# Designing a minibinder against an anti-anti-sigma factor

The target was an anti-anti-sigma factor from Nonomuraea pusilla.

Target sequence: MTAAGAGRRGAPAGTAPSCHLLHADDLVRVTCTRGSGPSVVRLAGEVDASNAAEVGRALARARQIDELIVLDAAGLAFVDVAGVRTLARFCREGWTRLDNVPPRMMRLLRVLNWPLV

Starting binder sequence: SDKLKKIYRIIKERLKKLLQRLDEKKDPESRERNDKKLKKMYKKYDIIYIKLKKEEKKKKEKSD

The two are predicted to dock like this:
């Protein structure tokens, strides 16, 4: 193996974060940004029963790549029971916290019994 | 049905607007009362979704 070869492991030219689209539909975008720390998975939009399964699969794919994940909810605009159950299961199974929850969403999550679900 | 889907979307938008309006009020007694109202409205929203799922299943079984 040639250590001088290409910058394979995102090493050489830079440590610029890489951003991957894991899932997108009419309601939500799920992206994963990898960099020098834990991978950051961002949720932007709405997670409800119509897309919760797909979001769950996207989150599972991200975890297969990096065990250390931060789930960033700054763009989370709405969630229903199915969405809460999917996100809570992911966070519980991976010891991952839901970060940057907007105040409006925090209130909705509390009404829906996050994090106990 | 398309009508149920439309109702579902309308209730969802009302719930989102209610959430925003409630965030503008800070007094504790109002917040508690409004959280109960929010929970009630959310339950109605969820019931509409369940009806949608049942209706879609019925339609699929009939077209077989």
């Amino acid at each position: 193996m040639t250590a001088a070869g290409a910058g394979r492991r995102g090493a050489p030219a830079g440590t610029a974060p890489s951003c991957h689209l894991l899932h997108a539909d009419d309601l939500v975008r799920v992206t994963c940004t990898r960099g020098s720390g834990p991978s950051v998975v961002r949720l932007a939009g709405e997670v409800d029963a119509s897309n919760a399964a797909e979001v769950g699969r996207a989150l599972a794919r991200a975890r297969q790549i990096d065990e250390l994940i931060v789930l960033d909810a700054a763009g989370l605009a709405f969630v229903d029971v199915a969405g809460v159950r999917t996100l809570a299961r992911f966070c519980r199974e991976g010891w991952t916290r839901l970060d940057n929850v907007p105040p409006r969403m925090m209130r909705l999550l509390r009404v829906l019994n996050w994090p106990l679900v | 049905s398309d009508k149920l889907k439309k109702i579902y979307r309308i209730i969802k938008e009302r719930l989102k607007k209610l959430l925003q309006r409630l965030d503008e009020k800070k007094d504790p007694e109002s917040r508690e009362r409004n959280d109960k109202k929010l929970k009630k409205m959310y339950k109605k929203y969820d019931i509409i979704y369940i009806k949608l799922k049942k209706e879609e299943k019925k339609k699929k079984e009939k077209s077989d």

All structures and effects on binding described here were predicted by computer, and none was measured in an experiment.

## The binder's helices and the target's Asp48 loop

Design 1 made three edits in the binder's first helix: lysine 12 to histidine, leucine 15 to valine and leucine 22 to glutamine. The original residues had no assignable contacts, because the starting binder could not be placed reliably on the target. The variant scored below the start, which remained the working design. Its placement was also uncertain, so no contact could explain the decline.

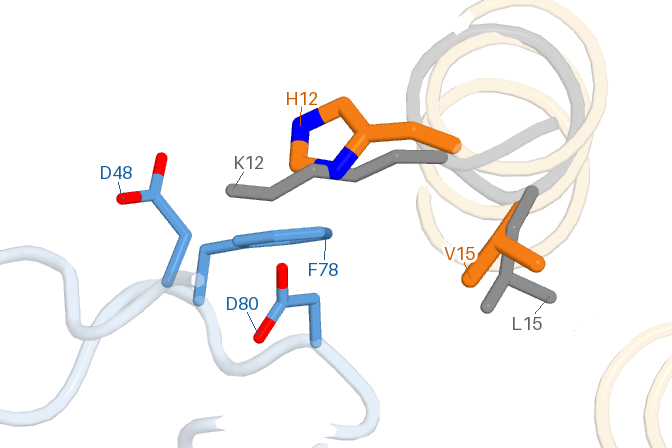
Lysine 12 to histidine and leucine 15 to valine near target Asp48, Phe78 and Asp80, with the old binder overlaid on the new pose, old side chains in gray, new ones in orange and target residues in blue. Each close-up shows one of several predicted models, with close polar atoms joined by dashes; the text follows the consensus of the predictions, so the two can differ.

Design 2 changed tyrosine 49 to tryptophan in the second helix, where the tyrosine likewise had no defined partner. It scored above the start and became the working design. The binder now had a discernible position, with its Trp49 resting against target Ala49. The broader indole ring probably offered a better nonpolar surface for the alanine's methyl group.

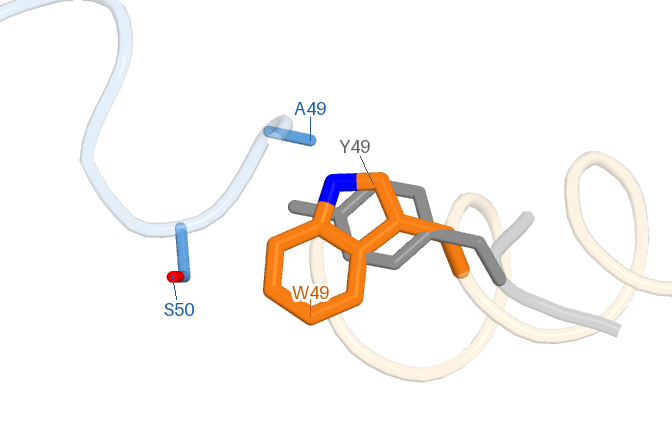
Tyrosine 49 to tryptophan, beside target Ala49 and Ser50.

Design 3 changed tyrosine 8 to tryptophan in the first helix, replacing a residue that hydrogen-bonded to target Asp48. The result scored above the working design, and the edit was carried forward. Trp8 only grazed target Asp48, and the hydrogen bond was gone. A larger ring may have suited this loop, although the contacts alone did not account for the gain.

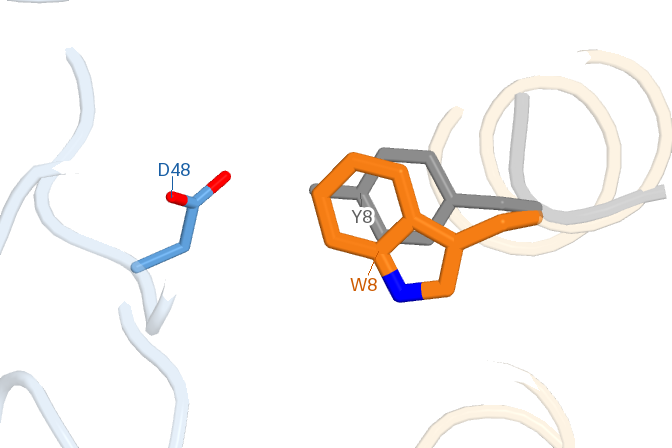
Tyrosine 8 to tryptophan, next to target Asp48.

In design 4, the edit was glutamate 13 to alanine, at a first-helix position with no lasting target contact. It scored about level with the working design and was not kept. The alanine did not engage the target either, suggesting that the charge here mattered little.

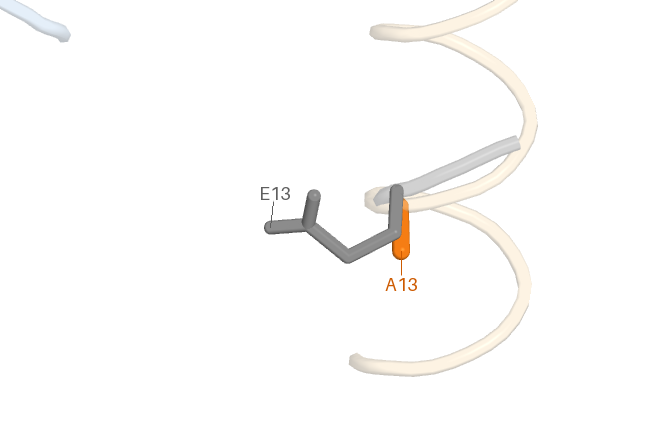
Glutamate 13 to alanine, with no target residue near enough to show.

## Along the target's helix from Arg104 to Leu112

Design 5 changed lysine 39 to phenylalanine. In the binder's second helix, this lysine lay against target Val111 and Leu112. The variant scored far below the working design. Phe39 retained only the valine contact, while binder Leu19 lost target Met105 and binder Arg31 lost its packing and backbone hydrogen bond with target Arg107. Binder Trp8 did gain target Ser50. Nonpolar neighbors do not guarantee room for a ring: the lysine's flexible carbon chain may have fitted where a rigid phenyl group could not.

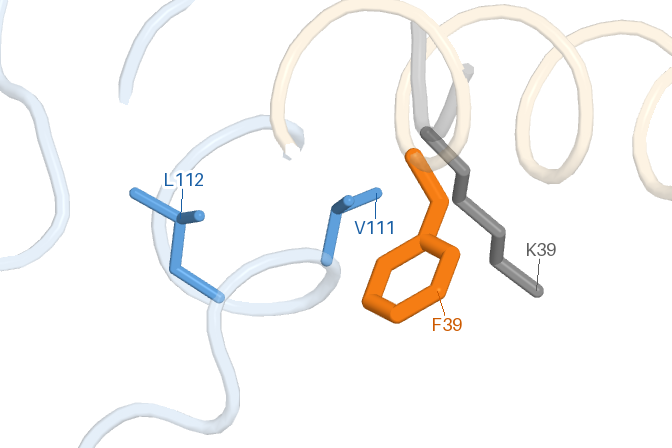
Lysine 39 to phenylalanine, with target Val111 and Leu112.

Design 6 combined leucine 22 to valine, arginine 31 to leucine and tyrosine 45 to asparagine. Binder Leu22, in the first helix, and Arg31, in the second, each touched target Arg107 and made a backbone hydrogen bond with it, bringing the two arginines' positive charges close together. Binder Tyr45 lay against target Phe78 and Asp80 and hydrogen-bonded to the aspartate. This combination scored far above the working design and replaced it.

Binder Val22 still touched target Arg107, Leu31 had no steady partner, and Asn45 preserved the hydrogen bond to target Asp80. Binder Trp8 gained target Ala49 and Ser50, binder Leu19 exchanged target Met105 and Leu108 for Arg104, and binder Lys16 stopped packing against target Glu46. Relief of repulsion between the arginines was a plausible contributor, but no edit was tested alone, so the credit belonged to the set.

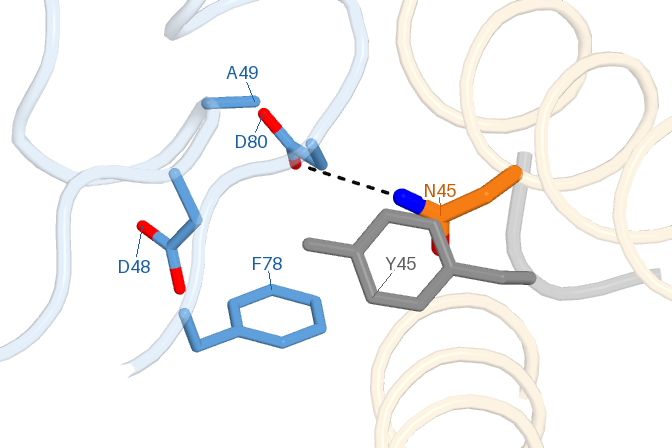
Tyrosine 45 to asparagine, among target Asp48, Ala49, Phe78 and Asp80.

Design 7 changed aspartate 35 to tyrosine in the second helix. The aspartate formed a salt bridge with target Arg110 and touched target Val111. Scoring far below the working design, the variant was discarded. It could no longer be positioned with confidence. A neutral tyrosine cannot replace a carboxylate in an ion pair, so the edit probably removed a useful anchor.

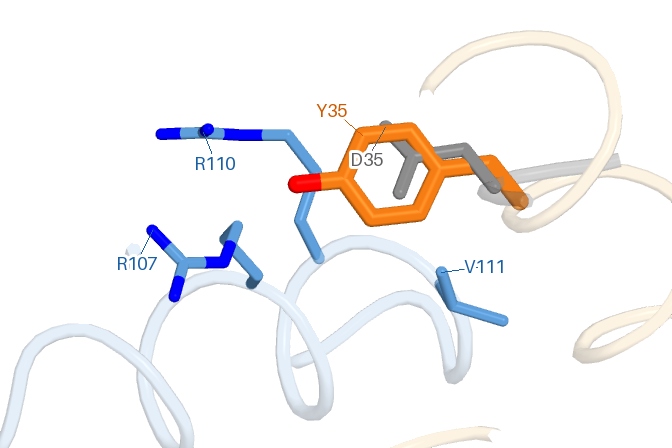
Aspartate 35 to tyrosine, near target Arg107, Arg110 and Val111.

Design 8 changed leucine 19 to tryptophan, at a first-helix position that contacted target Phe78 and Arg104. It scored far below the working design. Trp19 lay against target Arg104, Arg107 and Leu108 but left Phe78. Although new contacts appeared elsewhere, binder Leu38, Tyr42 and Lys43 lost target Arg107, Val111 and Leu112, respectively. The bulky ring appeared to be accommodated at the expense of the binder's second helix.

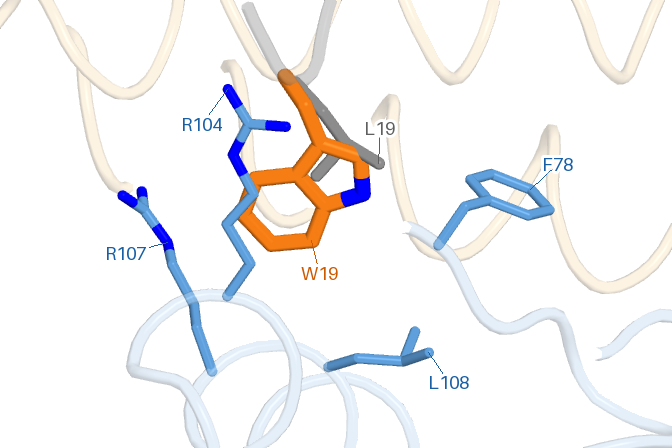
Leucine 19 to tryptophan, with target Phe78, Arg104, Arg107 and Leu108.

## The binder's C-terminal stretch and the surface around target Arg104

Design 9 changed lysine 62 to arginine near the end of the second helix, where the lysine made no persistent contact. The two versions scored about the same, and the working design stood. Arg62 also found no partner, consistent with a neutral exchange of positive residues outside the interface.

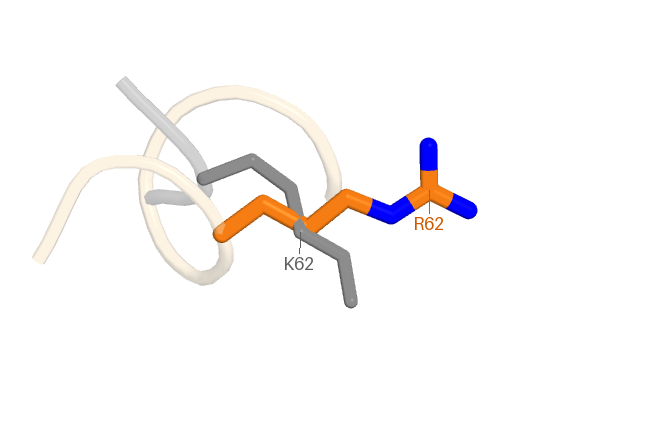
Lysine 62 to arginine, with no target residue within drawing range.

Design 10 changed lysine 54 to isoleucine, at another second-helix position without a steady target partner. This one scored far below the working design. Ile54 made no lasting contact either, and binder Asp23 gained packing against target Arg104. These contacts did not explain the drop; an indirect effect of replacing a charge with a branched nonpolar group was one possibility.

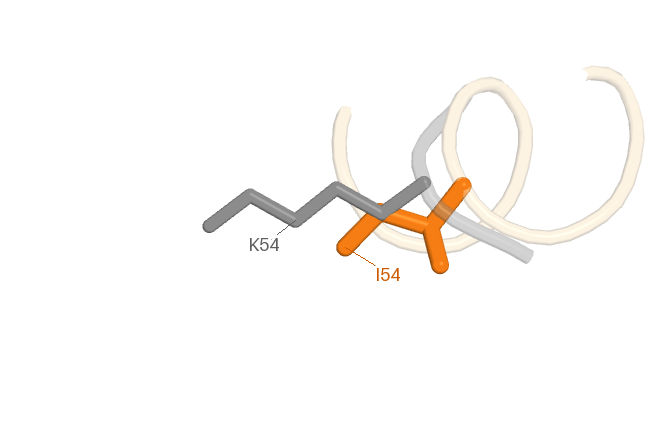
Lysine 54 to isoleucine, with no target residue close enough to appear.

Design 11 joined leucine 19 to tryptophan with lysine 36 to alanine and lysine 59 to glutamate. The leucine touched target Phe78 and Arg104, whereas neither second-helix lysine had a regular partner. Together the edits scored far below the working design.

This time Trp19 spread across target Ala77, Phe78, Val79, Arg104 and Met105 and added hydrogen bonds involving backbone atoms. Binder Ala36 and Glu59 stayed unengaged. Despite further gains elsewhere, binder Tyr42 and Lys43 again lost target Val111 and Leu112. Both Trp19 designs shared that loss, suggesting that richer local packing could not repay a disturbance of the neighboring helix.

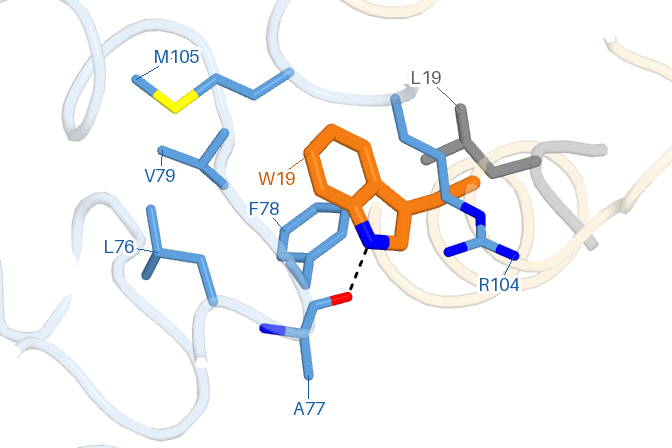
Leucine 19 to tryptophan, beside target Leu76 through Val79, Arg104 and Met105.

In design 12, the edit was isoleucine 47 to lysine, replacing a second-helix residue with no consistent target contact. The variant scored far below the working design. Lys47 did not engage the target, yet binder Leu38, Tyr42 and Lys43 lost target Arg107, Val111 and Leu112, while new packing arose at target Phe78, Arg104 and Met105. The isoleucine may have helped hold the binder's helices in their proper arrangement.

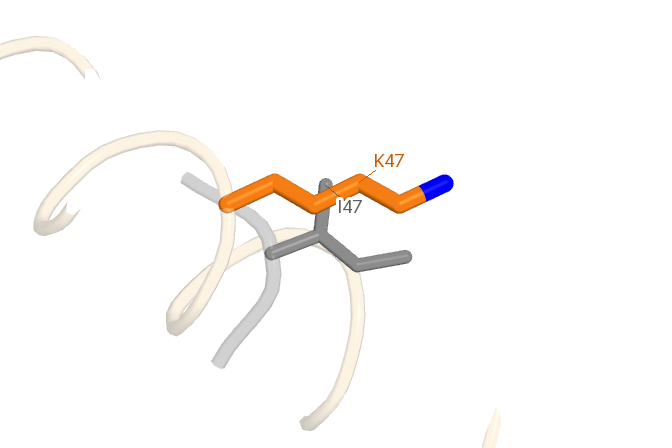
Isoleucine 47 to lysine, with no target residue near enough to include.

Design 13 changed aspartate 23 to glutamate, lengthening a first-helix side chain that formed a salt bridge with target Arg104. It scored far below the working design. The bridge survived, but binder Leu19 lost target Arg104, binder Leu38 lost target Arg107 and binder Trp8 lost target Ser50, as other contacts formed. Maintaining the ion pair with an extra methylene group may have displaced the surrounding packing.

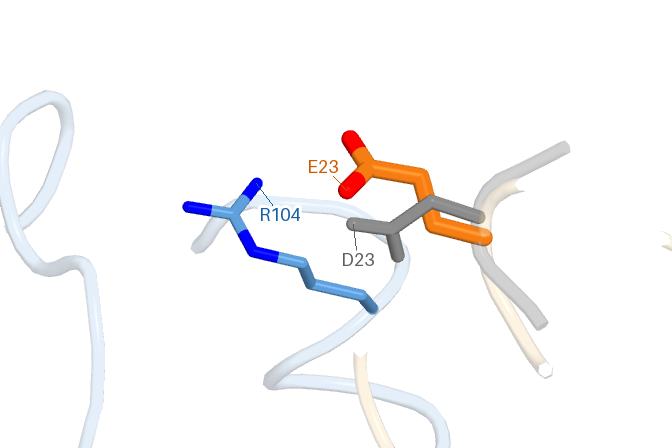
Aspartate 23 to glutamate, opposite target Arg104.

## Across the target's Val111 patch and acidic loops

Design 14 combined glutamine 20 to methionine, leucine 38 to threonine and lysine 39 to arginine. Binder Gln20 only brushed target Arg104, while Leu38 and Lys39 rested on target Arg107 and Val111, respectively. The combination scored far below the working design.

The binder shifted on the target. Its Met20 remained marginal, Thr38 met target Val111, and Arg39 scarcely reached that valine. Binder Asp35 lost its salt bridge to target Arg110, and binder Tyr42 and Lys43 lost target Val111 and Leu112. Threonine, shorter and less suited to helices than leucine, may have contributed, but the edits could not be separated.

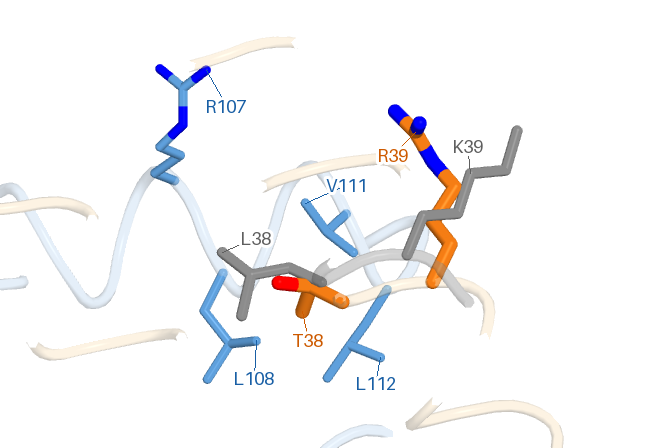
Lysine 39 to arginine and leucine 38 to threonine, facing target Arg107, Leu108, Val111 and Leu112.

Design 15 changed tryptophan 8 to phenylalanine. In the working design, the tryptophan covered target Asp48, Ala49 and Ser50. The phenylalanine version scored below it. Phe8 reached only target Ala49. Together with the earlier comparison against tyrosine, this suggested that the loop was better covered by a fused double ring than by a single one.

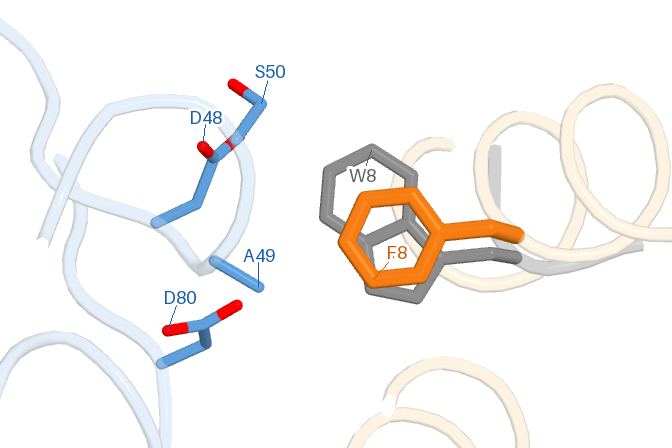
Tryptophan 8 to phenylalanine, with target Asp48, Ala49, Ser50 and Asp80.

Design 16 changed asparagine 45 to lysine, at the second-helix position that hydrogen-bonded to target Asp80. The outcome was a design that scored far below the working one. Lys45 formed a salt bridge with that aspartate, and binder Tyr42 gained target Phe78 and Val79 while leaving Val111. Binder Asp35 lost its bridge to target Arg110, and binder Leu38 lost target Arg107. The longer side chain probably won its ion pair in a geometry that suited the rest of the helix poorly.

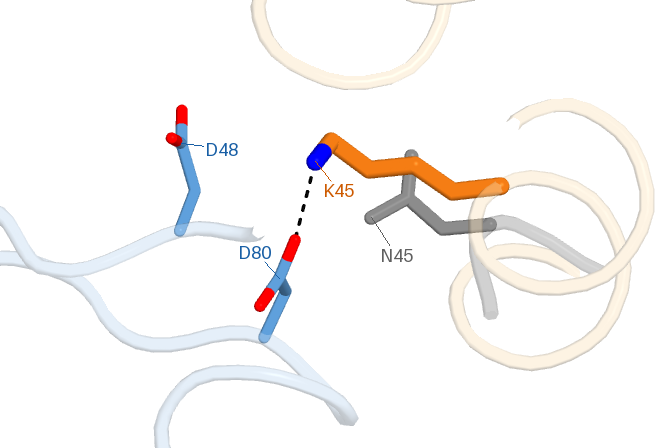
Asparagine 45 to lysine, near target Asp48 and Asp80.

Design 17 made the edits lysine 12 to arginine, aspartate 23 to phenylalanine and aspartate 46 to leucine. Binder Lys12 formed salt bridges with target Glu46 and Asp48 and lay against Phe78. Binder Asp23 paired with target Arg104, and binder Asp46 paired with target Arg85 while touching Val81. This design scored far below the working design. No dependable placement emerged. Removing the acidic partners of two target arginines was a likely cause, though the edit at position 12 could also have contributed.

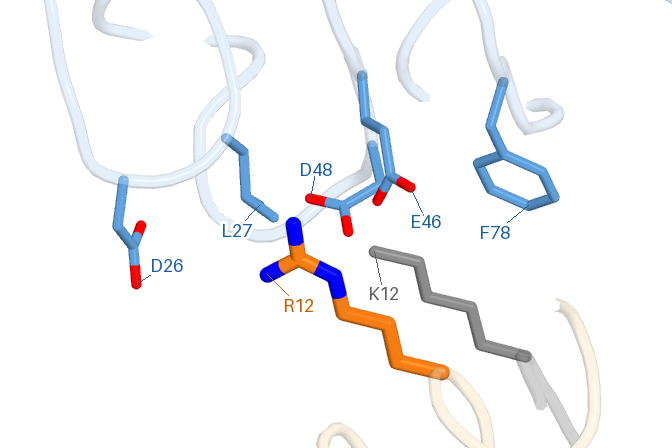
Lysine 12 to arginine, with the variant overlaid on the earlier pose near target Glu46, Asp48 and Phe78.

Design 18 brought together aspartate 35 to tyrosine, isoleucine 47 to lysine and lysine 60 to alanine. Of these second-helix residues, only the aspartate steadily contacted the target, at Arg110 and Val111. The variant scored far below the working design. Tyr35 lay against target Arg107, Leu108 and Val111 without the salt bridge, and the other new residues remained unengaged. Amid some gains, binder Leu19 lost target Phe78, and binder Val22 and Leu38 lost target Arg107. The edits at 35 and 47 had each been harmful alone, so both probably played a part.

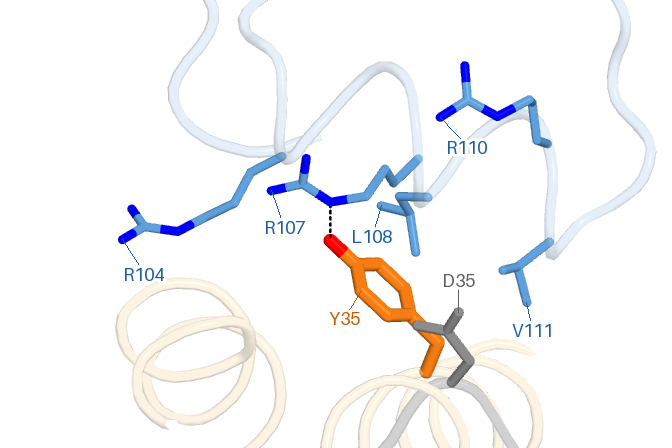
Aspartate 35 to tyrosine, alongside target Arg104, Arg107, Leu108, Arg110 and Val111.

## The interface as a whole

The best binder was design 6, which scored far above the start and had a confidently predicted interface. It carried tyrosine 8 to tryptophan, leucine 22 to valine, arginine 31 to leucine, tyrosine 45 to asparagine and tyrosine 49 to tryptophan.

Final binder sequence: SDKLKKIWRIIKERLKKLLQRVDEKKDPESLERNDKKLKKMYKKNDIIWIKLKKEEKKKKEKSD

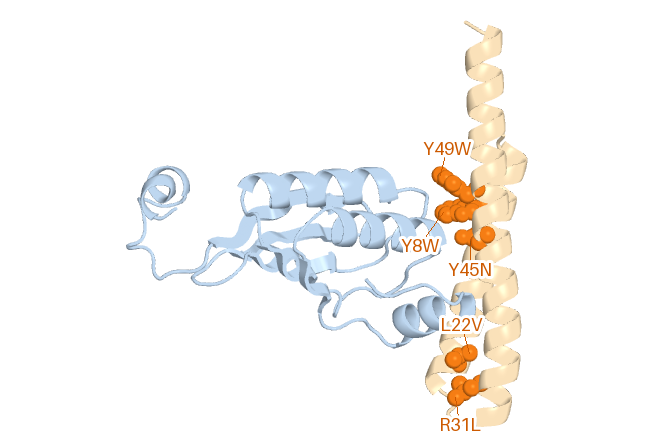
The complete final complex, with the target in pale blue, the binder in pale orange and side chains that differ from the start as orange spheres.

The predictions favored a binder that complemented the target's charges. Binder Lys12 and Lys16 paired with target Glu46, and Lys12 also reached target Asp48. Binder Asp23, Asp35 and Asp46 met target Arg104, Arg110 and Arg85, respectively. As part of a joint change, the predictions also favored an uncharged residue at binder position 31 and a compact hydrogen-bonding asparagine at 45, opposite target Asp80.

For packing, they favored tryptophans at binder positions 8 and 49 over the target loop from Asp48 to Ser50. Moderately sized aliphatic residues served elsewhere, with binder Leu15 and Leu19 on target Phe78, and binder Val22 and Leu38 on target Arg107. Binder Lys39, Tyr42 and Lys43 covered the nonpolar target patch of Leu108, Val111 and Leu112.

The predictions disfavored bulky rings at binder positions 19, 35 and 39, a longer acid at 23 and lysine at 45. They also favored retaining binder Ile47 and Lys54, although neither steadily touched the target. Above all, a new local contact was a poor trade in these models when the binder's second helix gave up contacts along target Arg107 to Leu112.